Target, PTS EIIA type-2 domain-containing protein: MKIADILTKEHIITELNSYDKKGVLDELSSFLKDKGEISNKENLLAALIEREKLGSTGIGENVAIPHAKISEIDKIITVFARSQNGVEFESLDQKPVNFIYLILAPENSVGQHLKALARISRLFNNPSLRESVLRAHETDQIYSILVDEDSKFI

Starting minibinder: STLRERLEARTGPLGPAGERRLARRRAAVSLLRIIGADEGVNIDAVLDADMLDPAIERIRRALRESPKKVEEELRALVRRAEERQAQ

Modelled complex:
Amino acid sequence: MKIADILTKEHIITELNSYDKKGVLDELSSFLKDKGEISNKENLLAALIEREKLGSTGIGENVAIPHAKISEIDKIITVFARSQNGVEFESLDQKPVNFIYLILAPENSVGQHLKALARISRLFNNPSLRESVLRAHETDQIYSILVDEDSKFI
Amino acid sequence: STLRERLEARTGPLGPAGERRLARRRAAVSLLRIIGADEGVNIDAVLDADMLDPAIERIRRALRESPKKVEEELRALVRRAEERQAQ
């Protein structure tokens, strides 16, 4: 699976307003409701919070990949969001998070989110990519940076 | 960190290439923990430090194959860890 298969330019937030985990998850849930991708914001927010209780999805190096399964969707939905100032996300390395990649999967899917998790983790492990994304000004630039770097992987 | 200590024991203080290797290992450990938690497995509770690198490699290989293979490998890791702890 490629990033272009699961991410659209309309699902890129160039700057988050929130400063901590709950605020970011709430902001992402509102964003998807406002886009018409979900109808029940409270159910989505609760699912994301419950998943974080199992252990933070902050993977280190300023990256988090919050994710959950929900029943109201029938295909994977993703959102990429950036915070220049950083978000307190309780990451394993205790660093703030600048890059947040949300993954939503259908409740009855069998591990489809695992392929997305692995791909996104590999993509953002590149410090040059992280620097380029921080320097970008608009959604089109961010989208191109992600897709172009992803094209180097099979 | 524990990962840094293991790397520096093998090579001495890290240069830029060593720092990149450390970052990759930390990300792989974090991914293993996240995948484990999704499947109801607390990786830190079940794996000793010497099991970590082999577990990472098995899960990476399974991810290339299928989501079902990942679940099978996690369950196998849990069984192996329980057998070692029972000895």
């Amino acid at each position: 699976m490629k990033i272009a298969d699961i991410l659209t330019k309309e699902h890129i937030i160039t700057e988050l307003n929130s400063y901590d985990k709950k605020g970011v998850l709430d902001e992402l849930s509102s964003f998807l409701k406002d886009k018409g991708e979900i109808s029940n914001k409270e159910n989505l927010l609760a699912a994301l919070i419950e998943r974080e209780k199992l252990g933070s999805t902050g993977i280190g190096e300023n990256v988090a990949i919050p994710h959950a399964k929900i029943s109201e969707i029938d295909k994977i939905i993703t959102v990429f969001a950036r915070s220049q100032n950083g978000v307190e996300f309780e990451s394993l390395d205790q660093k703030p998070v600048n890059f947040i990649y949300l993954i939503l999967a259908p409740e009855n899917s069998v591990g489809q989110h695992l392929k997305a998790l692995a791909r996104i983790s590999r993509l953002f492990n590149n410090p040059s990519l992280r620097e380029s994304v921080l320097r970008a000004h608009e959604t089109d630039q961010i989208y191109s940076i992600l897709v172009d770097e992803d094209s180097k992987f099979i | 960190s524990t990962l840094r200590e293991r790397l520096e024991a093998r090579t001495g203080p890290l240069g830029p290439a060593g720092e990149r290797r450390l970052a990759r290992r930390r990300a792989a450990v974090s991914l293993l923990r996240i995948i484990g938690a999704d499947e109801g497995v607390n990786i830190d509770a079940v794996l000793d430090a010497d099991m970590l690198d082999p577990a990472i490699e098995r899960i990476r290989r399974a991810l290339r194959e299928s989501p079902k293979k990942v679940e099978e490998e996690l369950r196998a890791l849990v069984r192996r860890a329980e057998e070692r702890q029972a000895q």

All structures and binding outcomes here are computed predictions, not measurements.

## Trial 1

R33A+I34K changes two residues on binder helix 2. Arg33 rests on target Leu92, while Ile34 contacts target Thr57, Ile59 and Leu117 and hydrogen-bonds through its backbone to target Arg51. The modelled interaction gets much weaker, and the start remains the working design. No reliable binding arrangement emerges. Burying a lysine charge in a largely nonpolar patch may be costly, as may losing the Arg33 contact.

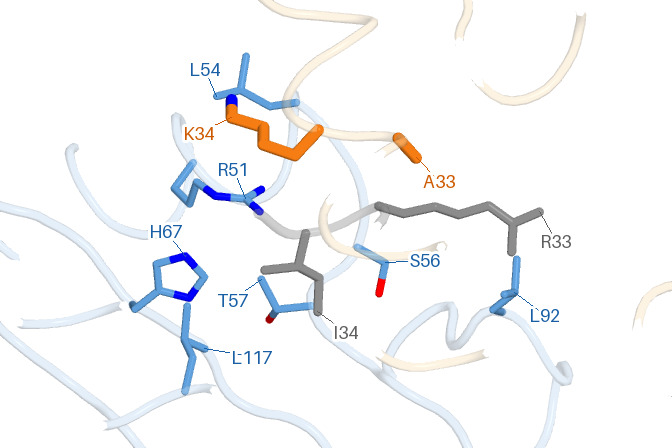
R33A+I34K overlaid on the earlier pose, with old side chains gray, new ones orange, and target residues, including Arg51, Thr57, Leu92 and Leu117, blue. Here and below, any dashes link polar atoms that lie close in one sampled model; the description keeps to bonds found in a majority of the models.

## Trial 2

In I35V+L63I, both original residues touch target Leu114, and Leu63, on helix 3, also reaches target Ala118. The pair is predicted to be beneficial and enters the working design. Both positions keep Leu114, Ile63 trades Ala118 for target Lys115, and binder Lys68 gains target Val110. The reshaped side chains may fit this target helix better, though their contributions cannot be separated.

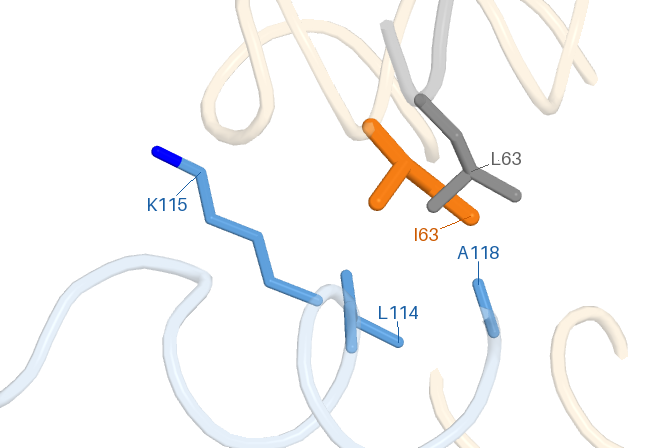
L63I beside target Leu114, Lys115 and Ala118.

## Trial 3

P67N+K68V alters helix 4, where Pro67 lies against target Gly111 and Lys68 against target Val110. The predicted effect is neutral, so the working design stays. Neither replacement holds a steady contact, but binder Ser66 gains a hydrogen bond to target Lys115, which may offset the losses.

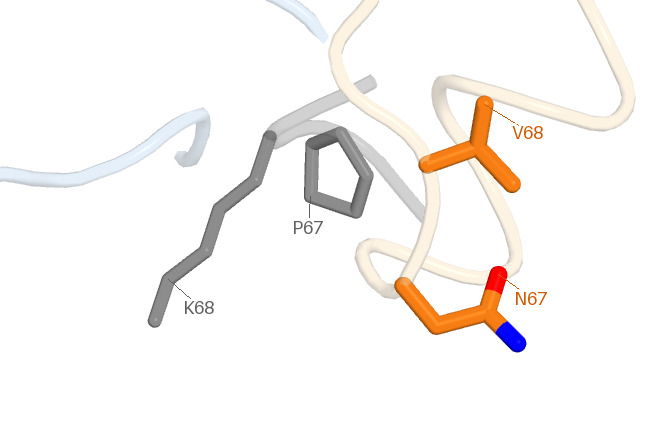
P67N+K68V with the old binder overlaid on the new pose and no target residue near enough to draw.

## Trial 4

L31Y+D38Q replaces Leu31, which touches target Leu117, and Asp38, which forms a salt bridge with target Arg51 and a hydrogen bond with target His67. The mutations are predicted to be strongly deleterious and are dropped. The binder cannot be placed with confidence. Glutamine lacks the charge for the salt bridge, and tyrosine may crowd the leucine's site; either could be responsible.

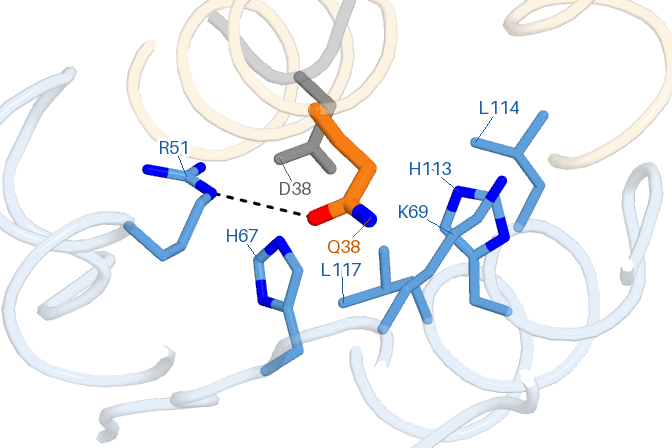
D38Q among target residues including Arg51, His67 and His113.

## Trial 5

K68V+R75I removes two positive charges from helix 4. Lys68 touches target Val110, and Arg75 has no lasting target contact. The modelled interaction gets stronger, and both mutations are carried forward. The binder shifts: Ile75 meets target Leu114, Val68 grazes target Ile154, and binder Arg26 reaches target Leu92 and Asp93. Added nonpolar packing on Leu114 is a plausible reason, although R75I is not tested alone.

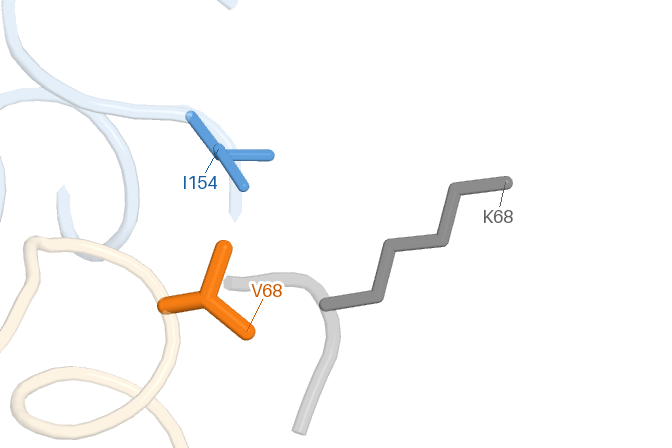
K68V near target Ile154, with the old binder overlaid on the new pose.

## Trial 6

Before I34Y+E65S, Ile34 sits on target Thr57 with its backbone bonded to target Arg51, and Glu65 only brushes target Arg122. Predicted binding falls sharply, leaving the working design unchanged. No convincing complex forms in the model. As with lysine in trial 1, the replacement at position 34 may be a poor match for a site suited to a compact nonpolar side chain.

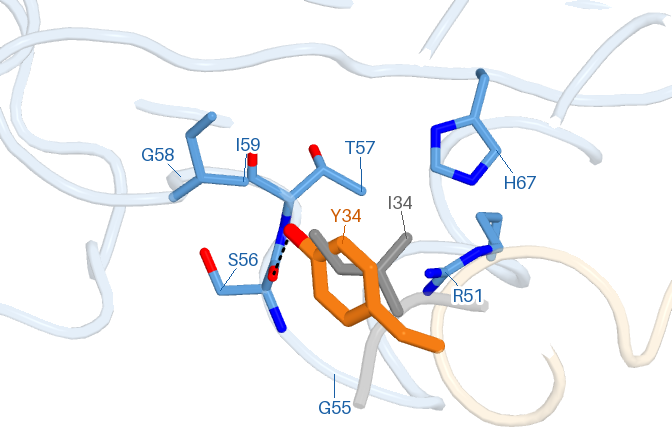
I34Y with target Arg51, His67 and the loop from Gly55 to Ile59.

## Trial 7

R24I+E39D affects Arg24, which leans on target Asn125, and Glu39, in marginal contact with target His113. The modelled interaction becomes far weaker, and the pair is discarded. The binder moves, and neither new residue keeps a steady contact, perhaps because the shorter side chains cannot reach.

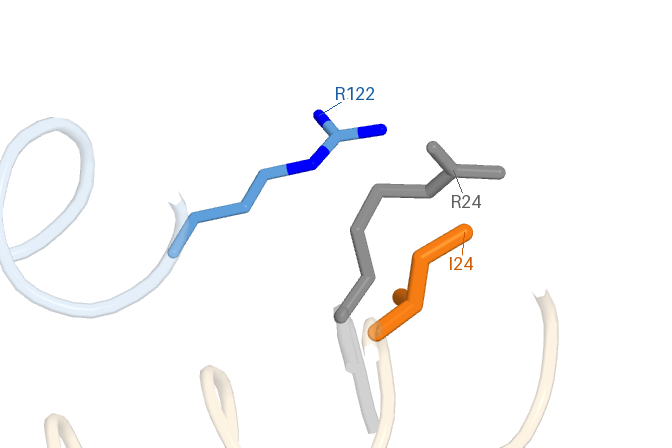
R24I near target Arg122, with the old binder overlaid on the new pose.

## Trial 8

S66V+V68F enlarges two lightly engaged residues: Ser66 skims target Arg122, and Val68 skims target Ile154. The prediction is strongly deleterious, so neither is kept. Phe68 settles against Arg122 in a shifted pose, while helix 2 loses contacts with target Glu61, Leu92 and Asp93. Accommodating the ring may pull the binder off those loops.

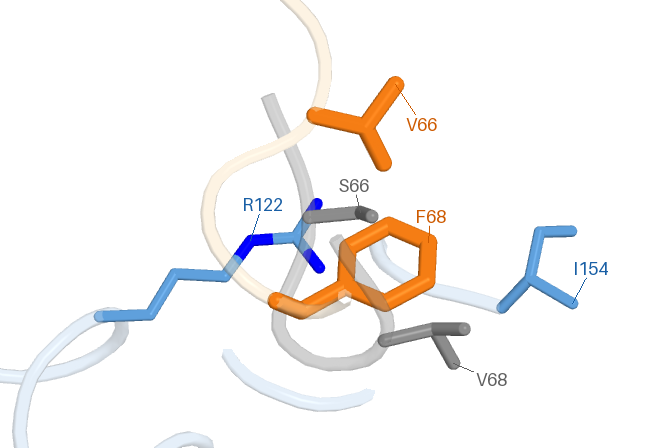
S66V+V68F beside target Arg122 and Ile154.

## Trial 9

With L31D+E39M, the residues replaced are Leu31, now against target Ile59 and Ser121, and Glu39, at the edge of target His113. A much weaker modelled interaction results, and the working design stands. The variant finds no dependable pose. Burying aspartate's charge beside Ile59 is a likely cost, though E39M may contribute.

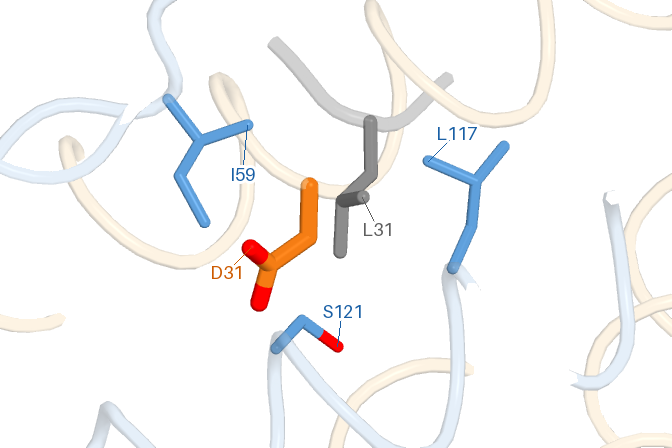
L31D overlaid on the earlier pose, with target Ile59, Leu117 and Ser121.

## Trial 10

R25D+I63L reverses the charge at position 25, which has no steady target contact, and restores leucine at 63. Ile63 touches target Asn125 and makes a backbone hydrogen bond to target Arg122. The combination is predicted to be beneficial and becomes the working design. Leu63 rests on target Ser121 and bonds through its backbone to both Arg122 and Asn125, while Asp25 stays unengaged. Position 63 has different neighbours than in trial 2, so leucine may now fit better, but the charge change could also help.

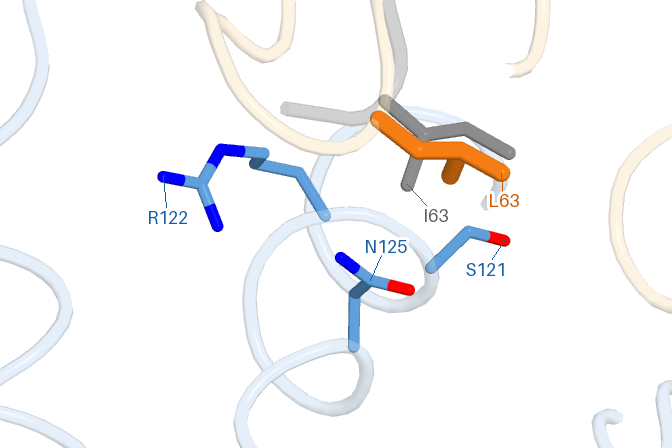
I63L beside target Ser121, Arg122 and Asn125.

## Trial 11

S30W+R64Y introduces two aromatic residues. Ser30 contacts target Ile59, and the Arg64 backbone bonds to target Arg122. The modelled interaction weakens greatly, and neither mutation is retained. Trp30 contacts target Ile59 and Glu61 and Tyr64 hydrogen-bonds to target Asn125, but the binder shifts, and its Arg26 and Val29 leave target Leu92. The rings seem to gain contacts at the expense of the overall fit.

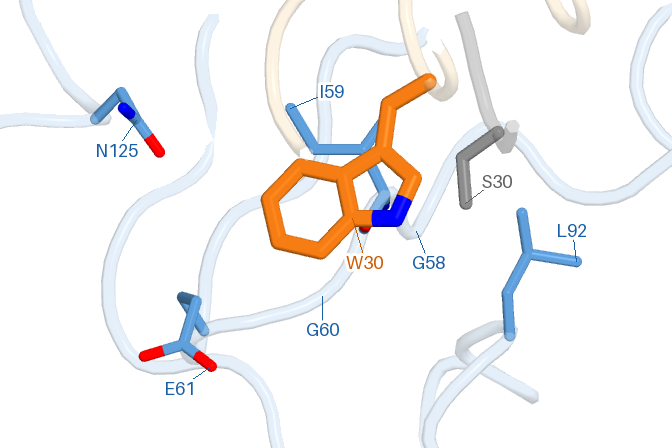
S30W with target residues including Ile59, Glu61, Leu92 and Asn125.

## Trial 12

S66Y+V70Y puts tyrosines in place of Ser66, which grazes target Arg122, and Val70, which covers target Ala118. This is predicted to be highly deleterious and is set aside. Tyr70 still touches Ala118, Tyr66 has no steady partner, and binder Arg26 and Leu31 lose target Leu92 and Ile59, respectively. Extra bulk over Ala118 may disturb packing elsewhere.

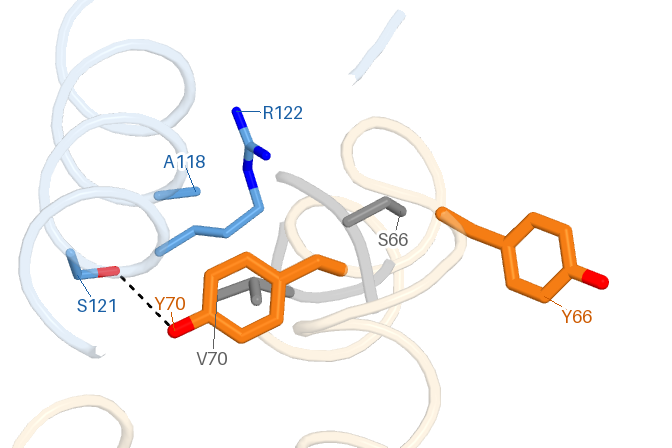
S66Y+V70Y near target Ala118, Ser121 and Arg122.

## Trial 13

A62I+R64A changes two neighbours of target Arg122: Ala62 touches it lightly, and Arg64 bonds to it through the backbone. The modelled interaction gets weaker, so the working design is kept. Ala64 preserves the bond, which needs no side chain, and Ile62 makes no lasting contact. The pose shifts and binder Leu31 loses target Ile59 and Ser121, which may account for the decline.

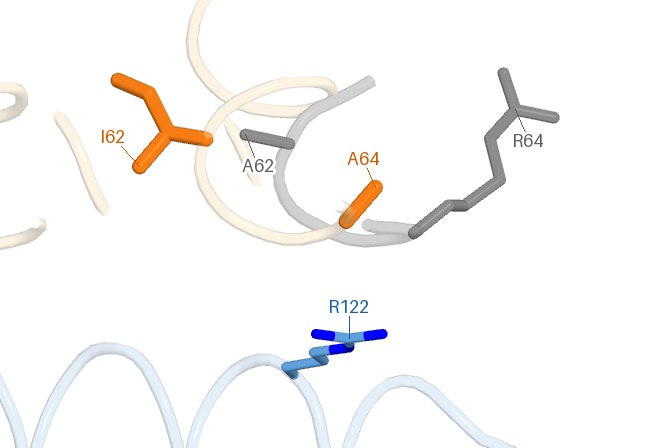
A62I+R64A near target Arg122, with the old binder overlaid on the new pose.

## Trial 14

L63A+E71K trims Leu63, which lies on target Ser121, and reverses the charge of Glu71, which contacts target Leu114 and forms a salt bridge with target Lys115. The predicted effect is severely deleterious, and the pair is not adopted. In the shifted complex, Ala63 meets Leu114 and Lys71 has no steady target contact. Repulsion from Lys115 and reduced packing at position 63 are both plausible causes.

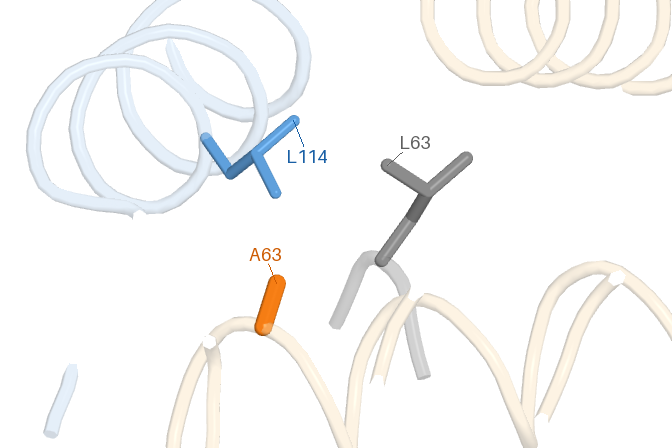
L63A near target Leu114, with the old binder overlaid on the new pose.

## Trial 15

In L63F+R64G, both original residues bond through their backbones to target Arg122, and Leu63 also engages target Ser121 and Asn125. The modelled interaction gets much weaker, and the working design is unchanged. Phe63 touches all three but loses the bond to Asn125, and Gly64 only brushes Arg122. The ring may be too large, or glycine may loosen the helix that presents these bonds.

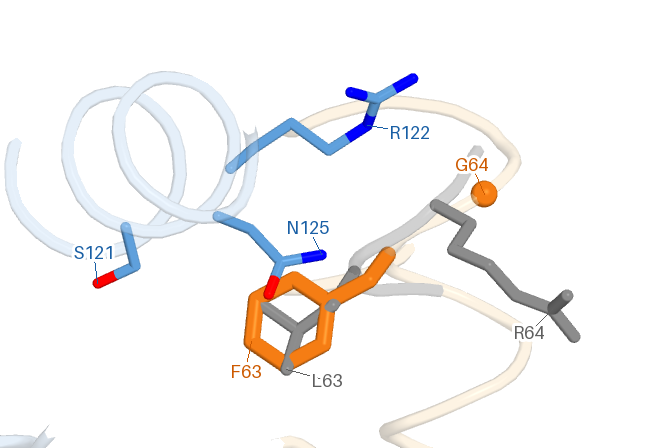
L63F+R64G beside target Ser121, Arg122 and Asn125.

## What the predictions favor

The best design overall comes from trial 10 and differs from the start by R25D+I35V+K68V+R75I. Its interface is modelled with confidence, and its predicted interaction is far stronger than the start's.

Final sequence: STLRERLEARTGPLGPAGERRLARDRAAVSLLRIVGADEGVNIDAVLDADMLDPAIERIRRALRESPVKVEEELIALVRRAEERQAQ

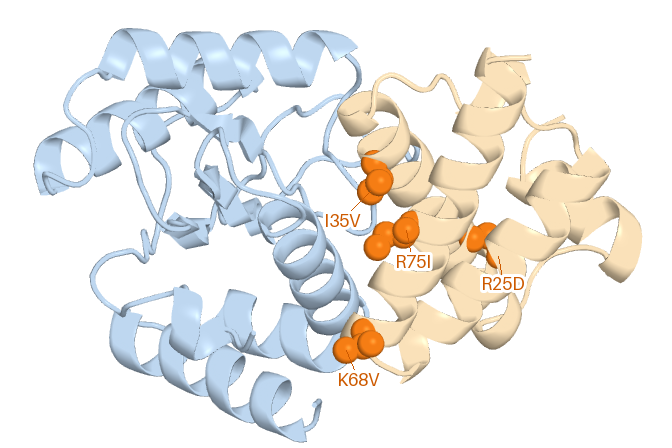
The final complex, with the target pale blue, the binder pale orange, and side chains that differ from the start as orange spheres.

Because mutations come in pairs, preferences at single positions are inferences. On binder helix 2, the predictions favor aliphatic Leu31, Ile34 and Val35 against target Thr57, Ile59, Leu114 and Leu117, with acidic Asp38 facing target Arg51, His67 and His113. They also favor a small residue at binder position 30, and long side chains at 24 and 26, where arginines reach target Asn125 and Leu92, respectively.

On helix 3, they favor leucine at 63 and backbone hydrogen bonds from 63 and 64 to target Arg122. On helix 4, they favor compact Val70 over target Ala118, acidic Glu71 beside target Lys115, and nonpolar Ile75 on target Leu114.

The predictions disfavor pairs that put charge at binder position 31 or 34, remove the negative charge at 38 or 71, or shorten the side chain at 24. Every variant adding an aromatic ring, at 30, 31, 34, 63, 64, 66, 68 or 70, is predicted to bind much more weakly, even when the ring makes new contacts.